# A minibinder against the DNA repair protein RadC

The target is the DNA repair protein RadC from Flavobacteriaceae, or possibly one domain of it.

Target sequence: MNLPSNELLGSSQIEIHYKRPPLSESEHITCAENVDTLLRKYINHNQLDFRECFWVILLTNANRVLAVSETSQGTSRGVLTNTKYIFQLALLTNASAIIVAHNHPSGNLNFSERDISETKKIKRLATLMDISLLDHIVITSESFVSMAEENEL

Starting binder: KKKKKKKDDDDDDDDDDDEEEDLEIIIEVLIDALVEAFFNGDDDAEIILRKLMKLNPKHLDKFIKRGAKRGDGEDGKEFVEYIIEFFKKAKKSN

Predicted structure:
């Protein structure tokens, strides 16, 4: 399998924070806590209180991490502005599954109606492309919540 | 008398608009990814193309032409020929 290099050609700049290392074991996701731990390696703590950011985690069919990318560049709406970018990245990395995440600068762990509706949209789009949306994680500076664990996915 | 426009069929109305928008988003993403994979010589191009063909999108020729413009001259022609040949093989594989 040829993984794309750090240079994905597309309509906008793509920033990849993590690539599957060729020499070491790729990270394996088995639960939402694994995702939270993984993301916090790339998200510096203080950013979580200042602006809403959106991330996608790209996975193999064995739930091993291919890449982690922040997809909310200059967003005024977060999830809506990044949908094409998420799937461009998923297709170009040949991902079989994705996990999406965003933060609430307010510290609120409740899912908004917008969070839920955007997740349903991402799930519909993923299904049409034979890509599985495994979870949507909401992160604050102090905690996280999983839509899958809360039966909101 | 005010009728509540109660759309307890909200899924139907929302689904119609969302389906068209969803398909447009997906087609654009698939075409962009297909172009990238093809010009990089990536075997994943066929996988992406199969996804596109199963959607059977309207105006597919228009999207293919946009993708071809990304290739300079000869490369754009090769992209179009690749799509045409794949489509012919897909029809015969039924």
């Amino acid at each position: 399998m040829n993984l794309p290099s750090n240079e994905l050609l597309g309509s906008s700049q793509i920033e990849i924070h993590y690539k599957r290392p060729p020499l070491s074991e790729s990270e394996h996701i088995t639960c939402a806590e694994n995702v939270d731990t993984l993301l916090r390696k790339y998200i510096n703590h203080n950013q979580l209180d200042f602006r809403e950011c959106f991330w996608v985690i790209l996975l193999t069919n064995a739930n091993r991490v291919l890449a982690v990318s922040e997809t909310s560049q200059g967003t005024s709406r977060g999830v809506l502005t990044n949908t094409k970018y998420i799937f461009q990245l998923a297709l170009l990395t040949n991902a079989s599954a994705i996990i999406v995440a965003h933060n609430h600068p307010s510290g609120n762990l409740n899912f908004s109606e917008r969070d839920i509706s955007e997740t349903k949209k991402i799930k519909r789009l993923a299904t049409l492309m034979d890509i599985s949306l495994l979870d949507h994680i909401v992160i604050t500076s102090e905690s996280f919540v999983s839509m899958a664990e809360e039966n909101e996915l | 008398k005010k009728k509540k426009k109660k759309k307890d069929d909200d899924d139907d109305d929302d689904d119609d608009d969302d389906e068209e928008e969803d398909l447009e988003i997906i087609i654009e993403v698939l075409i962009d990814a297909l172009v990238e994979a093809f010009f990089n010589g990536d075997d994943d191009a066929e996988i992406i193309l199969r996804k596109l063909m199963k959607l059977n999108p309207k105006h597919l020729d228009k999207f293919i032409k946009r993708g071809a413009k990304r290739g300079d001259g000869e490369d754009g022609k090769e992209f179009v020929e690749y799509i045409i040949e794949f489509f012919k093989k897909a029809k015969k594989s039924n």

All structures and binding effects described here are computed predictions, not measurements.

## Step 1: Ile26→Leu, Leu30→Gln and Glu36→Gln

With Ile26→Leu, Leu30→Gln and Glu36→Gln, the binder's predicted affinity falls steeply, so the starting design remains the parent. The variant cannot be placed reliably on the target.

All three positions lie in the binder's first helix. In the parent, Ile26 rests against target Leu125, Leu128 and Met129, Leu30 against Leu91 and Met129, and Glu36 against Leu9 and Leu92. A polar glutamine at 30 plausibly suits this greasy surface poorly, though the replacements cannot be judged separately.

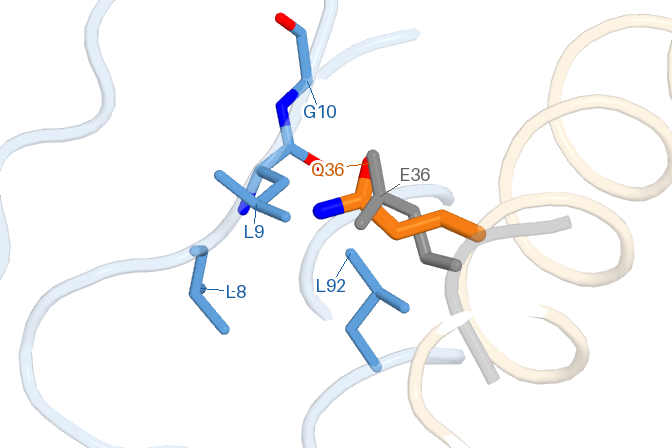
Glu36→Gln, overlaid on the parent's pose near target Leu8, Leu9 and Leu92, with the old side chain gray, the new one orange and target residues blue. In every panel, a dashed line is a polar contact in that particular model; the text counts only contacts that most of the models share.

## Step 2: Asp22→Asn, Glu36→Ile and Asn40→Tyr

The model estimates that Asp22→Asn, Glu36→Ile and Asn40→Tyr greatly diminish binding, and they are dropped. Again, no trustworthy pose emerges.

In the parent's first helix, Asp22 forms a salt bridge with target Arg124 and leans on Leu125, while Asn40 only grazes target Leu9. Asparagine keeps aspartate's shape but lacks its charge, so losing the bridge is one possible cause.

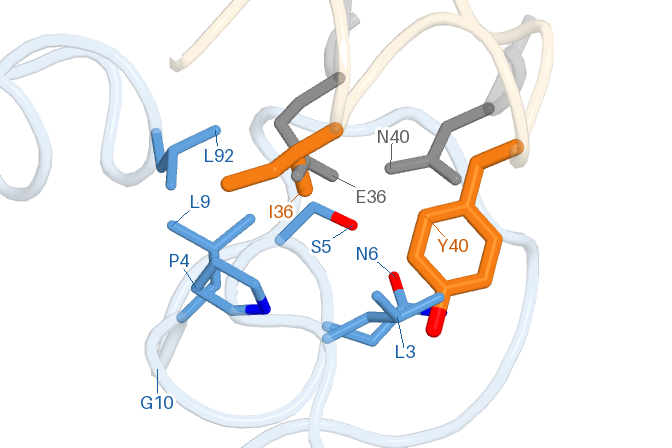
Glu36→Ile and Asn40→Tyr near target Leu3, Pro4, Leu9 and Leu92.

## Step 3: Lys62→Tyr

Carrying Lys62→Tyr, the binder is expected to attach less firmly, and the parent stands. Position 62, in the third helix, makes no lasting contact with the target as either residue. The pose shifts, but the contacts do not explain why.

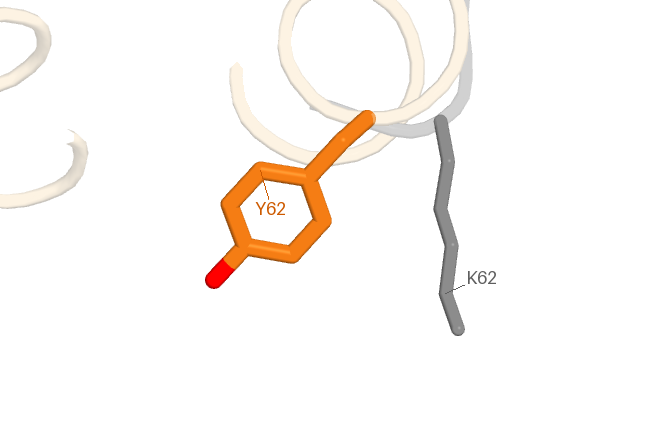
Lys62→Tyr, with no target residue near enough to draw.

## Step 4: Leu55→Tyr

Leu55→Tyr makes the binder a worse predicted partner for the target and is not kept.

Leu55, in a binder loop, only brushes target Leu128, whereas tyrosine hydrogen-bonds to that residue's backbone. Binder Ile25 also settles against target Leu125, but binder Glu28 loses its salt bridge to target Lys84. Accommodating the larger ring may cost more than the new bond repays.

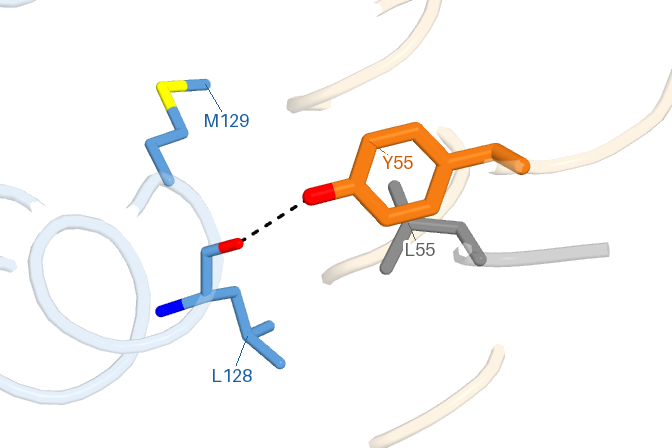
Leu55→Tyr beside target Leu128 and Met129.

## Step 5: Asp18→Phe and Ile25→Val

When Asp18→Phe and Ile25→Val are introduced, computed affinity drops sharply, leaving no dependable pose. The parent is unchanged.

Both sit in the first helix. Asp18 has no stable target contact, and Ile25 lightly touches target Thr83, Lys84, Lys121 and Leu125. Shortening Ile25 could loosen the fit, or removing an acid could weaken attraction to this basic region, but such faint contacts leave the large loss unexplained.

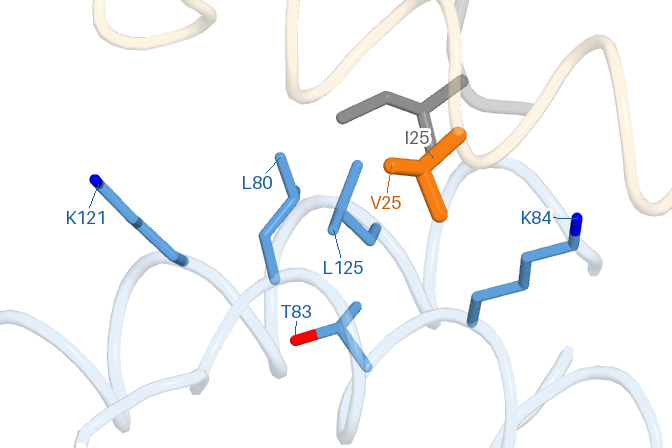
Ile25→Val among target Thr83, Lys84, Lys121 and Leu125.

## Step 6: Asp22→Tyr

By the model's estimate, Asp22→Tyr severely weakens binding, and it is discarded. The variant finds no convincing position on the target.

This time binder position 22 changes alone. Tyrosine cannot reproduce the salt bridge to target Arg124, and it brings a bulky ring close to Leu125. Together with the asparagine in step 2, this suggests that the site favors a small, negatively charged side chain.

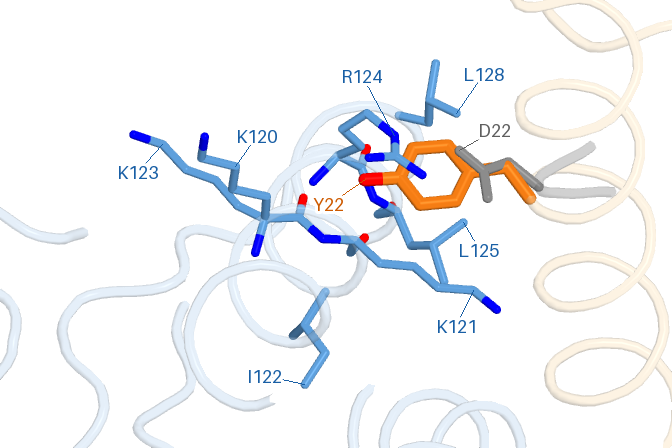
Asp22→Tyr, overlaid on the parent's pose near target Lys121, Arg124, Leu125 and Leu128.

## Step 7: Asp44→Ser

Carrying Asp44→Ser, the binder is predicted to hold the target more firmly, and this variant becomes the parent.

Asp44, in the second helix, lies against target Asn94. Serine gives up that contact and just skims target Leu91 and Leu92, while binder Ile25 closes onto target Leu125. A carboxylate is costly to shield from water, so a small neutral residue may sit more comfortably at the edge of this hydrophobic patch.

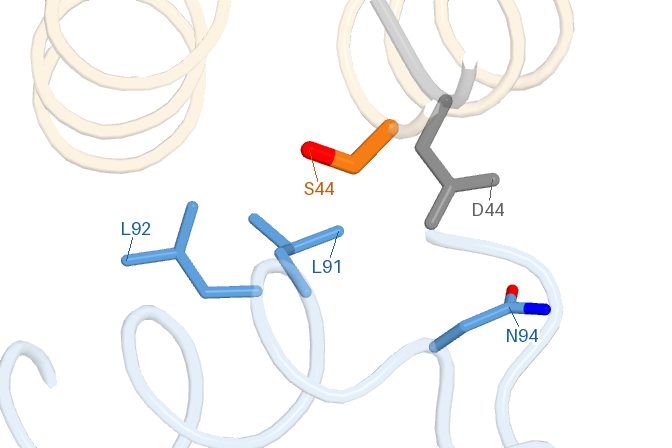
Asp44→Ser near target Leu91, Leu92 and Asn94.

## Step 8: Lys51→Leu

Lys51→Leu worsens predicted binding, so the lysine stays.

From the second helix, Lys51 does double duty: it lies along target Leu91 and hydrogen-bonds to the backbone of target Met129. Leucine contacts Met129 and Asp130 instead, without the hydrogen bond, and binder Ile25 slips off target Leu125. The position seems to benefit from lysine's combination of a long carbon chain and a polar tip.

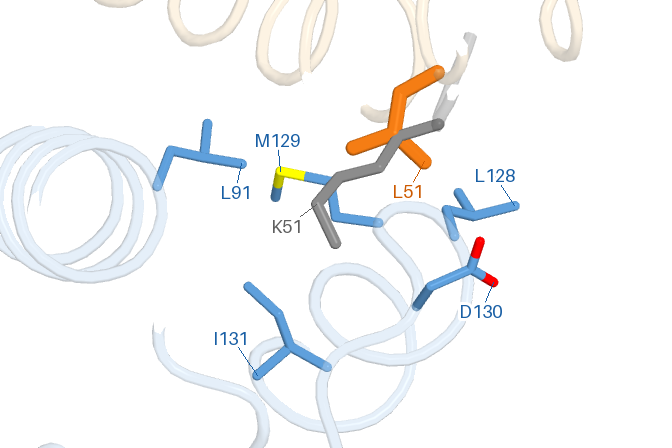
Lys51→Leu near target Leu91, Met129 and Asp130.

## Step 9: Ile26→Ala and Asp32→Gln

With Ile26→Ala and Asp32→Gln in the first helix, computed affinity rises, and both pass into the new parent.

Ala26 keeps isoleucine's contacts with target Leu128 and Met129 but no longer reaches Leu125. Gln32 rests on target Gln88, which the shorter aspartate hardly reached, and binder Leu55 now sits against target Leu128. Less bulk at 26 may let the helix seat better, and both new residues favor helix formation. Neither can be given the credit alone.

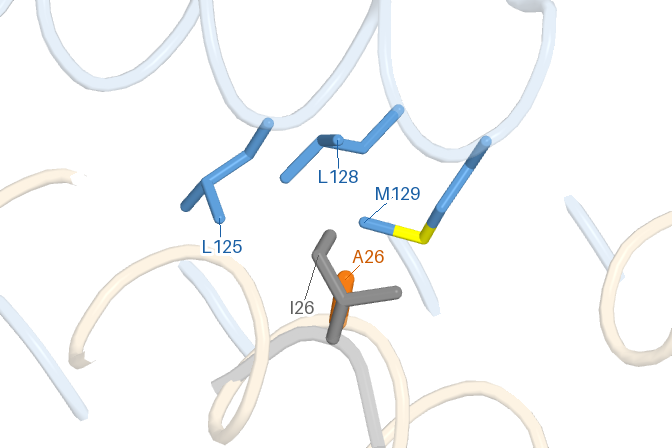
Ile26→Ala facing target Leu125, Leu128 and Met129.

## Step 10: Glu36→Lys and Arg70→Gln

The model estimates that Glu36→Lys and Arg70→Gln leave binding about the same, and the parent is retained.

Binder Lys36 stays on target Leu92, leaves Leu9 and hydrogen-bonds to Gln88, while binder Gln32 loses its own contact with that glutamine. The gains and losses may simply cancel. Position 70, in the third helix, has no persistent target contact before or after.

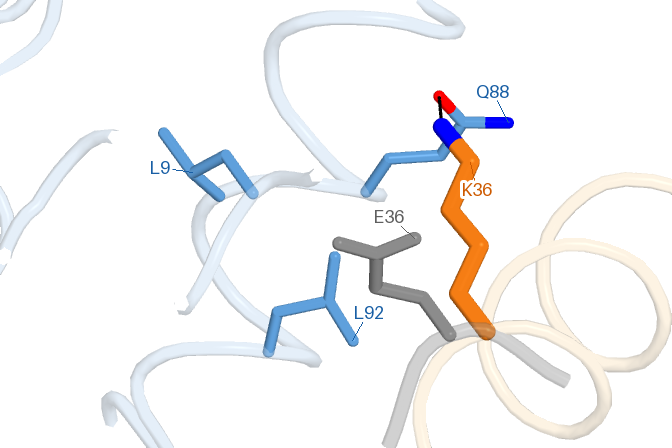
Glu36→Lys near target Leu9, Gln88 and Leu92.

## Step 11: Ala26→Gln and Ile47→Thr

Carrying Ala26→Gln and Ile47→Thr, the binder is expected to attach far less firmly, and neither is kept. Its placement on the target becomes uncertain.

Glutamine would push a larger, polar group toward target Leu128 and Met129, where Ala26 nestles. That looks the likelier cause, since Ile47 only grazes target Asn94, although threonine could also unsettle the binder's second helix.

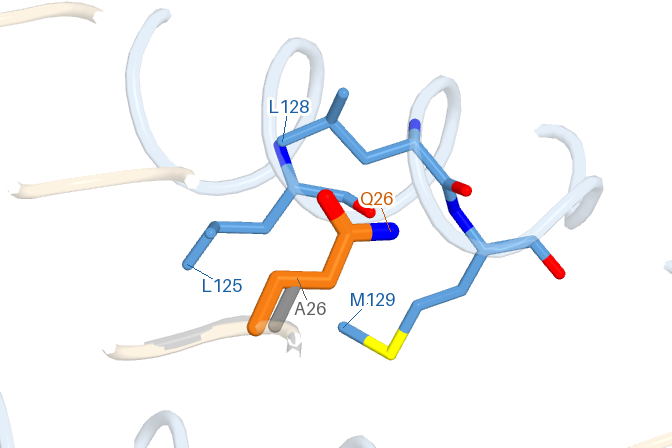
Ala26→Gln, overlaid on the parent's pose near target Leu125, Leu128 and Met129.

## Step 12: Ala26→Ile and Ala37→Val

Ala26→Ile and Ala37→Val together make predicted binding worse, so both alanines remain.

Binder Ile26 regains target Leu125, while position 37 only skims target Leu92 as either residue. Elsewhere along the first helix, Glu21 loses a salt bridge to target Lys121, Ile25 leaves Leu125, and Gln32 leaves Gln88. Extra bulk may be propping the helix away from the target, which would agree with step 9, though valine could share the blame.

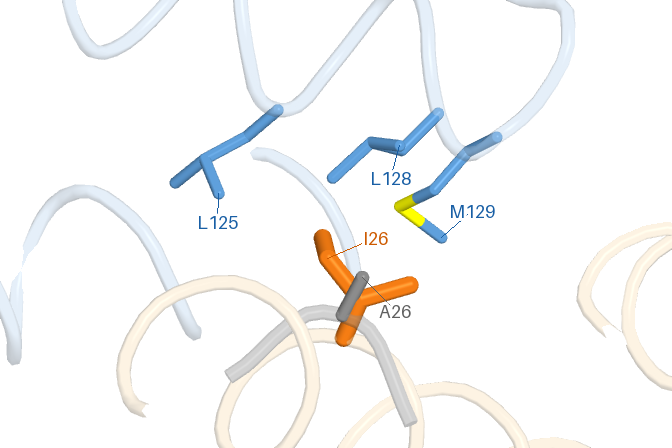
Ala26→Ile facing target Leu125, Leu128 and Met129.

## Step 13: Gly71→Leu, Asp72→Phe and Phe79→Tyr

Through Gly71→Leu, Asp72→Phe and Phe79→Tyr, the binder's predicted affinity rises, and this variant takes over as parent.

None of these positions previously held a stable target contact. Now Phe72, in the third helix, rests on target Leu8, and Tyr79, in the fourth, on target Met1. Binder Leu23 also meets target Leu128. The rings appear to extend the interface over hydrophobic residues near the start of the target chain. Leu71 stays clear of the target but may steady its helix, and the individual contributions are unresolved.

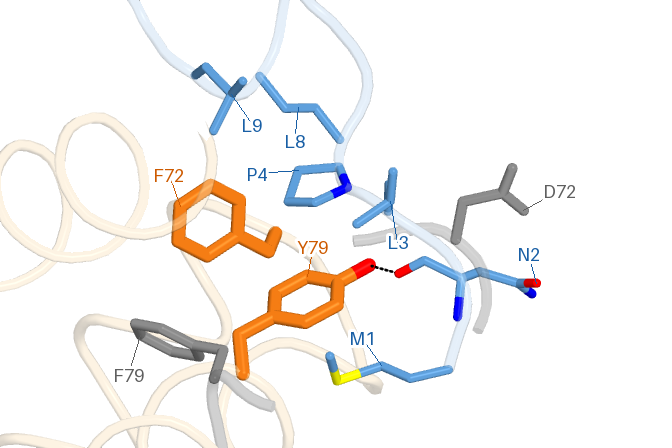
Phe79→Tyr and Asp72→Phe near target Met1, Leu3, Pro4 and Leu8, with the earlier binder overlaid on the new pose.

## Step 14: Ile47→Lys, Phe72→Leu and Tyr79→Phe

According to the model, Ile47→Lys, Phe72→Leu and Tyr79→Phe diminish binding, and the parent stands.

Binder Leu72 no longer holds target Leu8, Phe79 no longer holds Met1, and Leu23 leaves Leu128. Lys47 brushes target Asn94 much as isoleucine did. Since Leu71 is still present, the loss points toward the Phe72 and Tyr79 pair as useful, though it neither separates them nor clears Lys47.

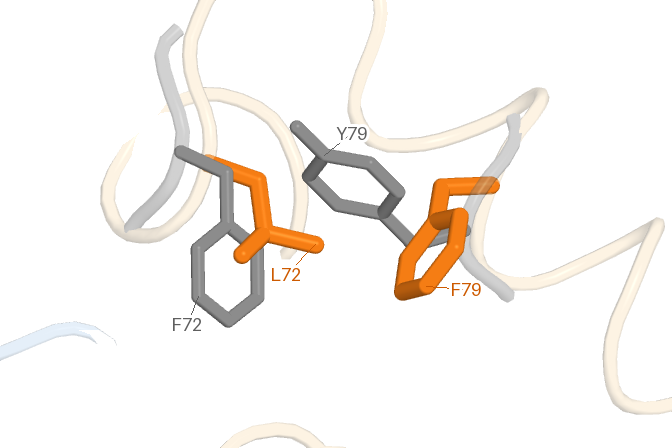
Tyr79→Phe and Phe72→Leu, with the earlier binder overlaid on the new pose and no target residue near enough to draw.

## Step 15: Ala33→Pro

Carrying Ala33→Pro, the binder is predicted to grip less firmly, and alanine is retained.

Proline keeps alanine's contacts with target Leu91 and Leu92, but it lacks the backbone NH that a helix needs and may distort the first helix. Binder Glu21 loses its salt bridge to target Lys121, Gln32 loses Gln88, and Glu36 loses Leu92. New contacts from binder Phe39 to target Pro4 and from binder Glu78 to target Met1 apparently do not compensate.

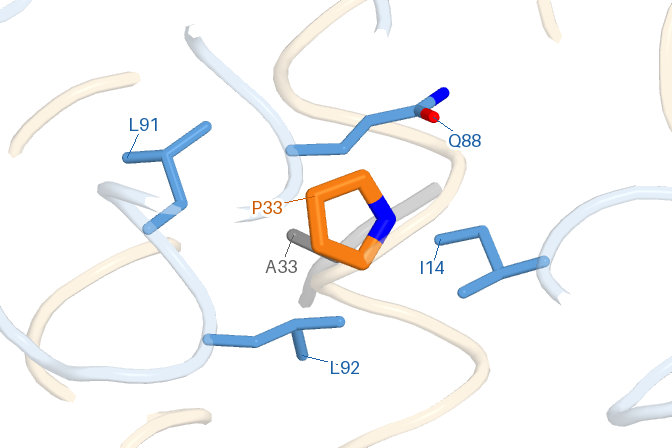
Ala33→Pro near target Gln88, Leu91 and Leu92.

## Step 16: Glu36→Ile

Glu36→Ile makes little difference to predicted binding and is not adopted.

In this parent, Glu36 contacts target Leu92. Isoleucine adds Leu9, and binder Phe39 meets target Pro4, yet the extra hydrophobic contact brings no clear gain. Position 36 looks tolerant, which suggests that the other replacements drove the loss in step 2, although that step had a different parent.

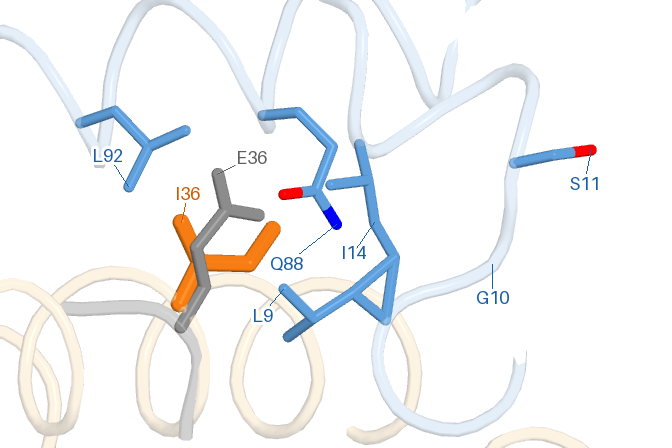
Glu36→Ile near target Leu9, Gln88 and Leu92.

## The final design

The best design is the parent from step 13, carrying Ile26→Ala, Asp32→Gln, Asp44→Ser, Gly71→Leu, Asp72→Phe and Phe79→Tyr. It is predicted to bind far better than the starting design, and its modelled interface is confident.

Final binder: KKKKKKKDDDDDDDDDDDEEEDLEIAIEVLIQALVEAFFNGDDSAEIILRKLMKLNPKHLDKFIKRGAKRLFGEDGKEYVEYIIEFFKKAKKSN

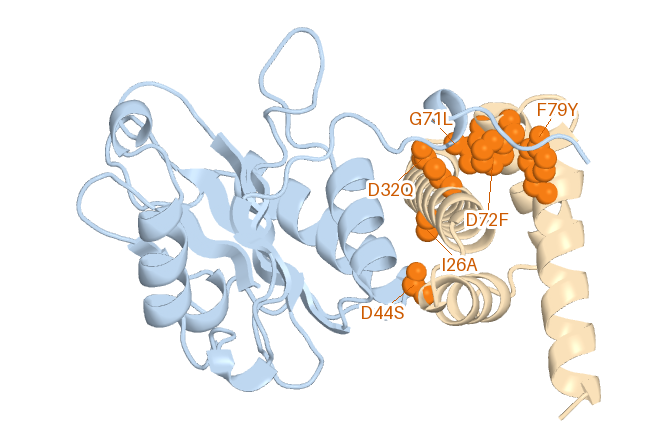
The whole final complex, with the target pale blue, the binder pale orange and side chains that differ from the start as orange spheres.

## What this target wants from a binder

The predictions favor an unbroken helix laid across the target's hydrophobic Phe87, Leu91, Leu92, Leu125, Leu128 and Met129. Binder Leu23, Ile25, Val29 and Leu30 supply nonpolar contacts, with small alanines at 26 and 33, supported by Ile48 and Leu55.

Around this core, the modelled interface pairs binder Glu21, Asp22 and Glu28 with target Lys121, Arg124 and Lys84, respectively, and the acid at 22 has the strongest support. Binder Lys51 reaches the backbone of target Met129 and Asp130, binder Lys54 pairs with Asp130, and binder Gln32 rests on target Gln88. Small, neutral serine is preferred to aspartate at binder position 44. Aromatic residues extend the interface, with binder Phe72 on target Leu8 and binder Phe39, Tyr79 and Tyr82 on target Met1. Position 36 tolerates quite different side chains.

The predictions argue against tyrosine at binder positions 22, 55 or 62, leucine at 51 and proline at 33. Less certainly, because those replacements came in groups, they disfavor bulk at 26, glutamine at 26 or 30, and trimming the side chains at 72 and 79.